Client: A phenylalanine on the target, RNA polymerase subunit sigma-70 from Prevotellaceae, meets side chains from two helices of my 69-residue minibinder. What does the site around it want?

The target sequence: MMLNTLHKSEFEKLFDEKYKQLYYFAFDYLKEGDECRDIVSEVFAAIWNRRSKIDRKRIDSYLYSSVRNKCIDHLRQKNRIHRMVKEYPLLFCEIDDEDWQEKEQRIQLMQAEIKKMSSRTRYVLHEKYFNERSYKEIADLLGISVDGVSKILTRAFAQLRKICNAKNSEK

The starting binder: DDFFGDGDDDEEDFEKLYDFLKSKGLTDEEIDDIMLKMLMSYLMPNINLSPEEARALFIPVLFGVFYPQ

Predicted starting complex, target first:
């Protein structure tokens, strides 16, 4: 993990380039504009507070994970309220949208399936999407062919799609 | 749909899809982007995701696997 100070001009450029994407990413979780703005603003404030200790190679993944984690925490708080509403429906009649529960369940299904994959497959996913390595770089690191890396990724996505489609078919 | 039979886990069907897309001139990266977009549309069914948006959505999914709280 490489650490570099993020200077003010770099922070401002990062904000200008990423704010809108992070807002829409949060909006897909929360469906509430003011909440999304608050969460994205909190994430950027946290980045500024830690600017002397930033891993510049991973800053995009760090931004999205921070927003996701805050969105998930926000939904978890709503979920606790939602359980109370199910137990005491007359006291809490105007709370919540069922879409966030279904989305979280779908995320958990994908995560559970990824955890069942081989360590080699998980390594390829990590290096491809977190570290943005090319197929050739990953192949060199693993001591396998480029076609081998491609097959691993294709099979991983096919397995995830089959699990997601199987749950839809059960309805 | 025709590429994935109901309840069929045949690896041959996945190889046919991959070979078909390669025969149309797509790179491995482009094929992976298509498959990832289709997968992430499961999470966001009412949004037409770009490849960049699909990758961005997938990173937090992986983050929860590799760096759990």

Consultant: That is target F157, in a largely helical site. All structures and binding effects here are computed predictions, not measurements.

Client: I'm worried D32N in the binder's second helix might wreck binding. Should I be?

Consultant: No, it is predicted to enhance binding, and becomes the baseline. Asparagine keeps the aspartate's hydrogen bond to target Y135 and its contact with F157, leaves L153, and adds a hydrogen bond to Y129. A neutral amide probably suits these aromatic surroundings better than a charge.

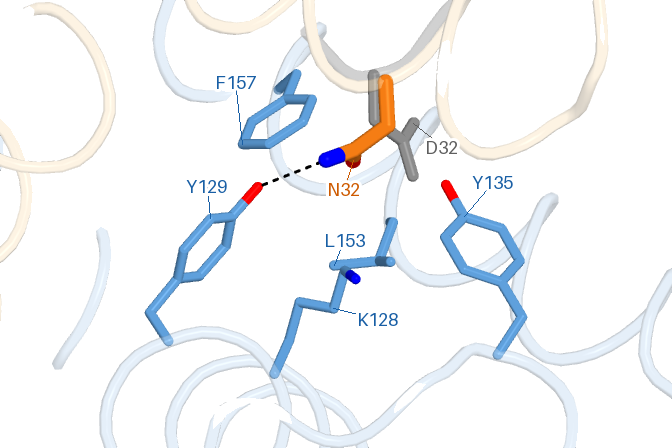
D32N near target Y129, Y135 and F157, with the old side chain gray, the new one orange and target residues blue. Only one of the repeated predictions is pictured each time, with dashes for its possible hydrogen bonds; the text goes by what most predictions agree on, which may be fewer bonds.

Client: Is F58D/F66H/Y67L likely to make the binder stickier?

Consultant: No, it is predicted to be far less sticky. Binder F58 normally sits against target L125, Y129, F157 and L160, while binder F66 and Y67 meet target H126 and F130. The mutant has no reliable placement, though a charge in that hydrophobic patch is a plausible culprit.

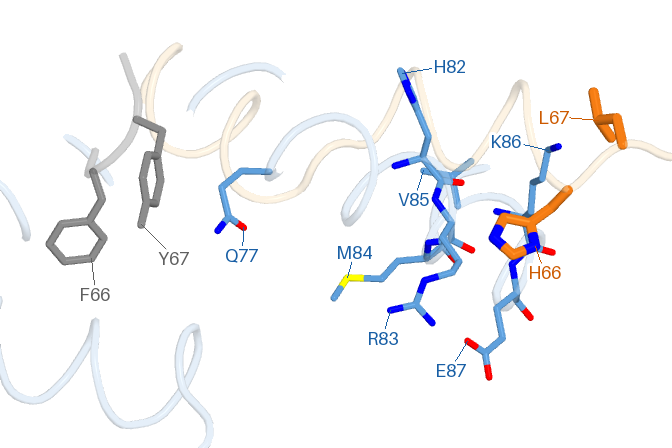
Y67L and F66H laid onto the baseline pose, near target Q77, H82 and M84.

Client: True or false: L57F, in the third helix, would cost some binding.

Consultant: True, predicted binding falls. The leucine only grazes target L91 and F92, and the phenylalanine only grazes Y29. However, the binder shifts, its M44 losing target L91 and its E53 losing target Y88 and L91, so the cost may be indirect.

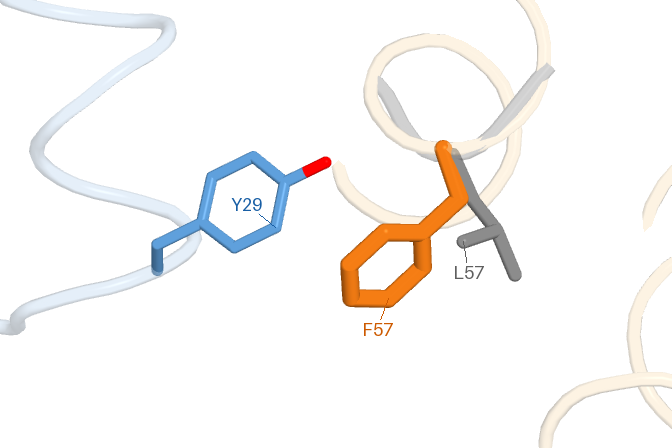
L57F beside target Y29.

Client: Does F66L disrupt association with the target?

Consultant: Yes, modelled association weakens. Leucine, late in the third helix, still reaches target R122 and H126 but loses F130, and the binder moves. The larger aromatic ring may span this patch better.

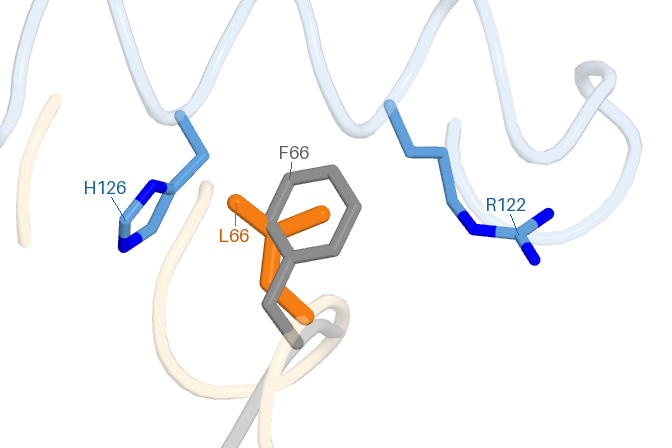
F66L beside target R122 and H126.

Client: Is binding preserved in the D1N/L39Q/Y67F mutant?

Consultant: No, it is predicted to drop sharply, with no dependable pose. Binder D1 has no lasting contact to lose, but L39 lies against target M110, F157 and L160, likely poor company for polar glutamine. Y67F also removes the hydroxyl from a residue that hydrogen-bonds to target H126. Either could matter.

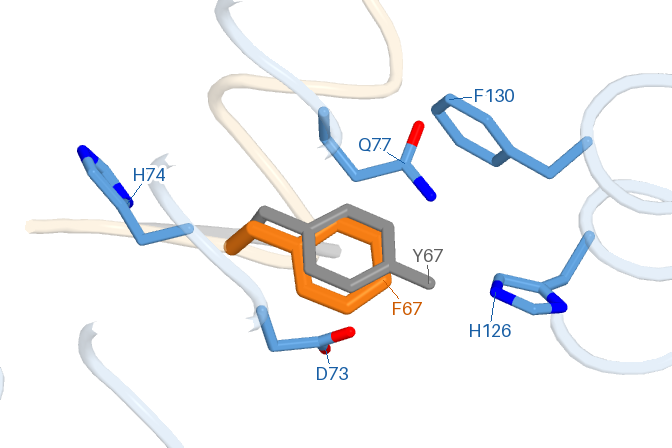
Y67F laid onto the baseline pose, near target Q77, H126 and F130.

Client: Should I worry that F58V/V61R/Y67L might wreck binding?

Consultant: Yes, binding is predicted to worsen greatly. The arginine gains a salt bridge to target E104, but valine loses the hydrophobic contacts of binder F58, and leucine touches target H126 without the hydrogen bond. The binder shifts, and the new charge pair apparently cannot offset the losses.

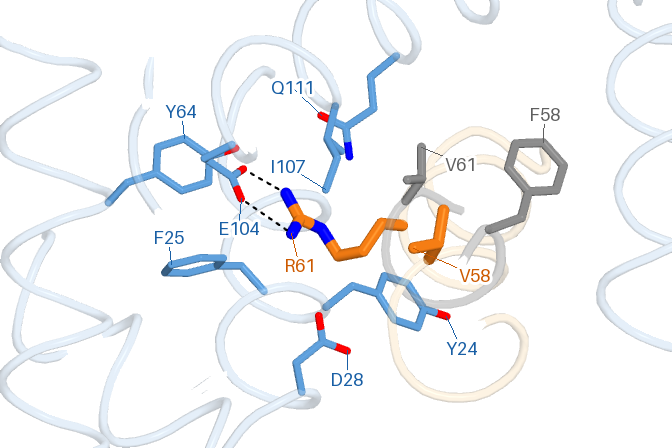
V61R and F58V, with target Y24, F25, E104, I107 and Q111.

Client: Is D28N/M35A/Y42L/I47V likely to make it stickier?

Consultant: Yes, it is predicted to be stickier, and becomes the baseline. Binder N28 trades a backbone hydrogen bond to target Y135 for a hydrogen bond to D147, a carboxylate that plausibly prefers an amide to another acid. Binder A35 keeps target F157 but leaves T154. Binder L42 retains the backbone hydrogen bond to target R106 while its packing moves to R161 and N165. Position 47 makes no lasting contact, and binder N32 loses target Y129 and F157. No single change can take the credit.

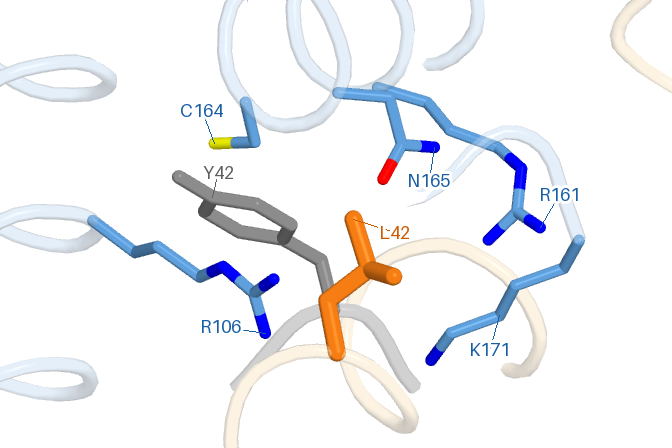
Y42L among target R106, R161, C164 and N165.

Client: True or false: D10G/M38A/R55A/L62K would cost some binding.

Consultant: True, the predicted loss is large, and no trustworthy pose emerges. Binder L62 nestles against target L125, Y129 and F130, where lysine would probably bury a charge. The other changes trim side chains that touch target K162, R161 and Y129, so the blame may be shared.

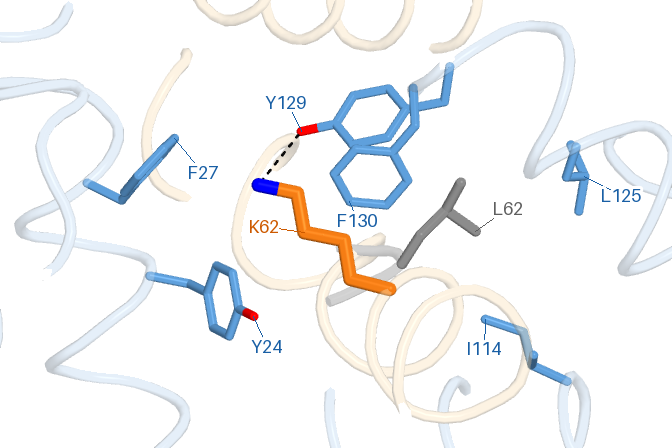
L62K with target L125, Y129 and F130.

Client: Does K22E/L43P/P60T/F66M disrupt association?

Consultant: Yes, severely, according to the prediction. Glutamate forfeits the salt bridge to target D147. Proline loses target I107 and M110 and may distort the binder's second helix. Threonine adds target L91, and methionine keeps the phenylalanine's partners, making the first two changes the likelier causes.

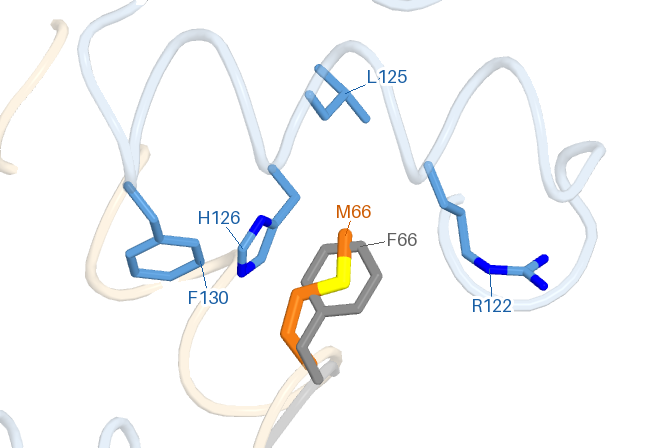
F66M with target R122, H126 and F130.

Client: Is binding preserved with D10F, in the first helix?

Consultant: Yes, predicted binding is essentially preserved, and the baseline stays. Phenylalanine keeps target K162 and adds A158 and Q159, but the pose moves and binder I59 loses target Y129. Gains and losses may cancel.

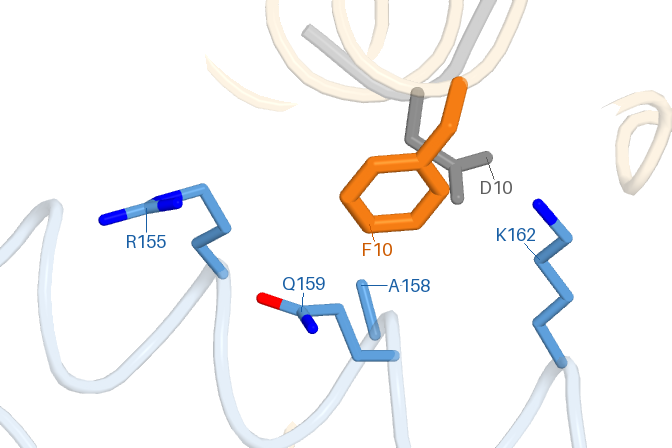
D10F beside target A158, Q159 and K162.

Client: I'm worried about F4Q/E52Q/F58L. Should I be?

Consultant: No, it is expected to leave binding about the same, though it isn't carried forward. Binder position 4 has no regular partner, and E52Q gives up a salt bridge to target K20. Leucine at 58 loses target L125 and L160 but holds Y129 and F157, apparently supplying enough hydrophobic bulk.

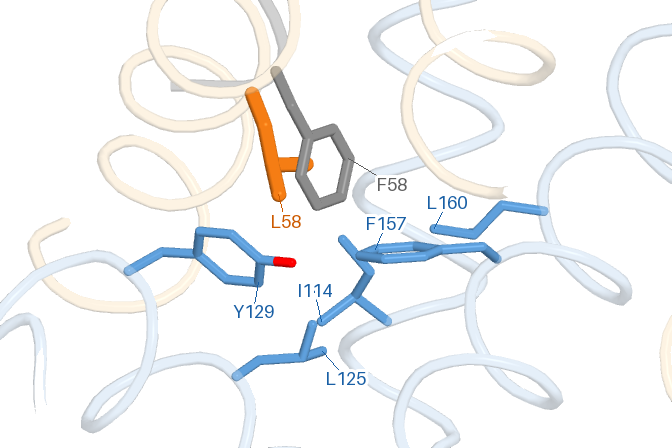
F58L among target L125, Y129, F157 and L160.

Client: Would K22R/L42R/L43D make the binder stickier?

Consultant: No, the prediction is less sticky. Binder R22 maintains the salt bridge to target D147, but R42 brings its positive charge close to target R106. Aspartate at 43 abandons the leucine's contacts with target K103, R106, I107 and M110, and the binder repositions. Repulsion and lost packing could both contribute.

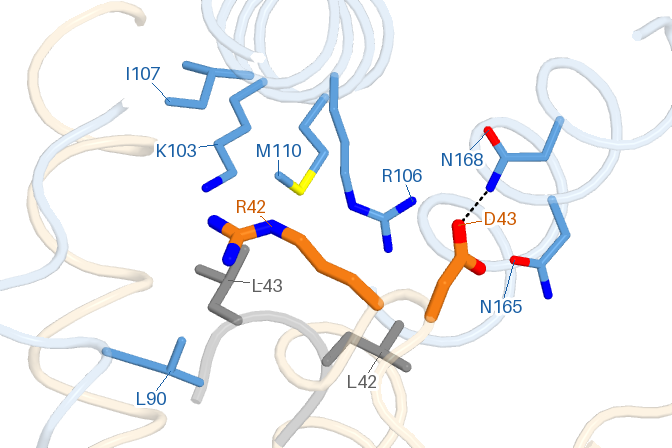
L42R and L43D, with target K103, R106, I107 and M110.

Client: True or false: A35R/V65I/Y67T/Q69M would cost binding.

Consultant: True, modelled binding falls steeply. Arginine may crowd target F157, where the alanine rests, and threonine may fall short of the tyrosine's partners, target H126 and F130. Binder V65 normally meets target Q111, I114 and K115, while binder Q69 is peripheral. Without a credible pose, the cause stays uncertain.

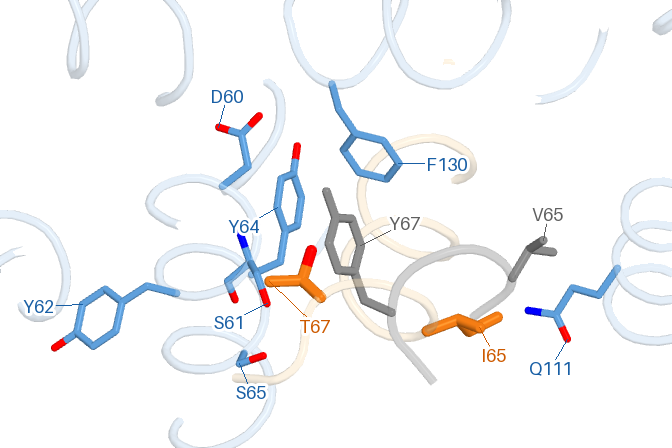
V65I and Y67T laid onto the baseline pose, near target S61, Q111 and F130.

Client: Does D10F/F14A/Y18F disrupt association?

Consultant: No, predicted association improves, and this mutant becomes the baseline. Along the first helix, binder F10 again adds target A158 and Q159, while A14 keeps target T154 and adds R155. Binder F18 gives up the hydrogen bond to target S150 but lies against D147, S150 and K151. Since D10F alone makes little difference, the gain probably needs one or both of the other changes, perhaps by letting the helix sit more snugly.

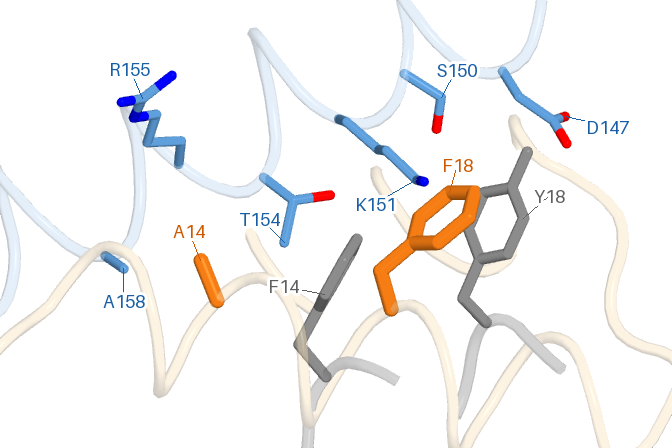
Y18F and F14A, with target D147, S150, K151, T154 and R155.

Client: Is binding preserved in A35Y/R55F/V65M/Y67H?

Consultant: No, it is predicted to be greatly reduced, with no convincing placement. In the baseline, those positions meet target F157, Y129, I114 and H126, respectively. Tyrosine may be too bulky at 35, or histidine a poor substitute at 67, but there are no new contacts to judge by.

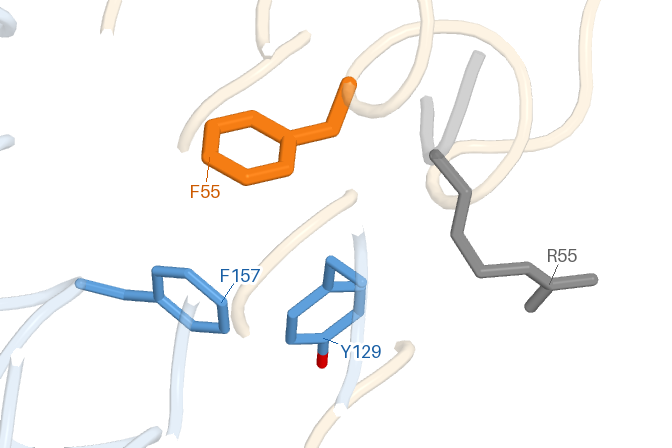
R55F laid onto the baseline pose, near target Y129 and F157.

Client: Might K22E/L36Y/F63Y/F66I wreck binding?

Consultant: Yes, computed binding is far worse, and the pose is unresolved. Glutamate would face target D147 with a like charge in place of a salt bridge. The other changes could disturb binder L36 against target Y129 and F157, binder F63 against target I81 and F130, and binder F66 against target R122 and H126. Their effects can't be separated.

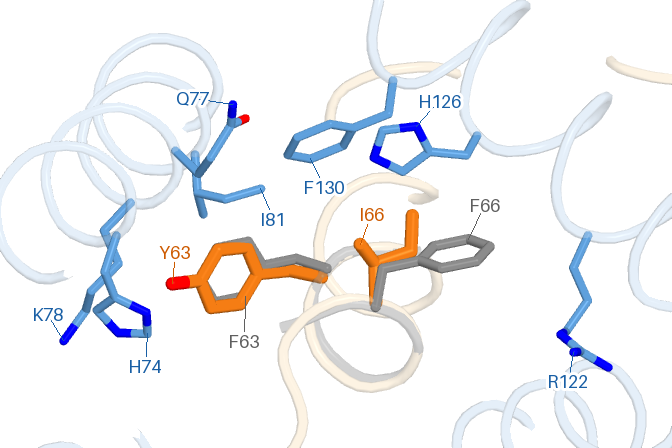
F63Y and F66I laid onto the baseline pose, near target Q77, I81, R122, H126 and F130.

Client: Which design comes out best overall?

Consultant: The one carrying D10F/F14A/Y18F/D28N/D32N/M35A/Y42L/I47V. It is predicted to bind far better than the start, with a confidently modelled interface.

Its sequence: DDFFGDGDDFEEDAEKLFDFLKSKGLTNEEINDIALKMLMSLLMPNVNLSPEEARALFIPVLFGVFYPQ

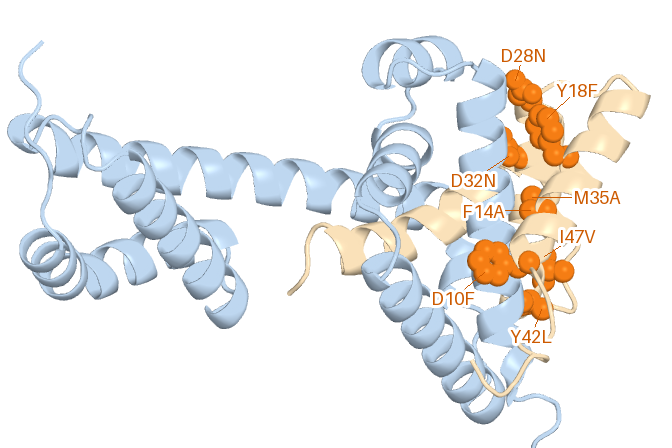
The final complex, with the target pale blue, the binder pale orange and side chains that differ from the start as orange spheres.

Client: So what does this target want from a binder?

Consultant: The predictions favor a hydrophobic core, with binder L36, F58 and L62 on the target patch formed by L125, Y129 and F157, and binder L39 and L43 around target M110. Leucine appears tolerable at 58. Near target H126 and F130, they favor phenylalanine over leucine at 66, and probably tyrosine at 67, although that position only ever changes alongside others.

At the polar edge, they favor neutral amides at binder 32 and probably 28, near target Y135 and D147, plus a positive side chain at binder 22. On the first helix, F10, A14 and F18 are favored as a set.

They argue against charged or polar groups in the core, proline in the second helix, and like charges facing target D147 or R106. Those warnings come from combined changes, so each remains an inference.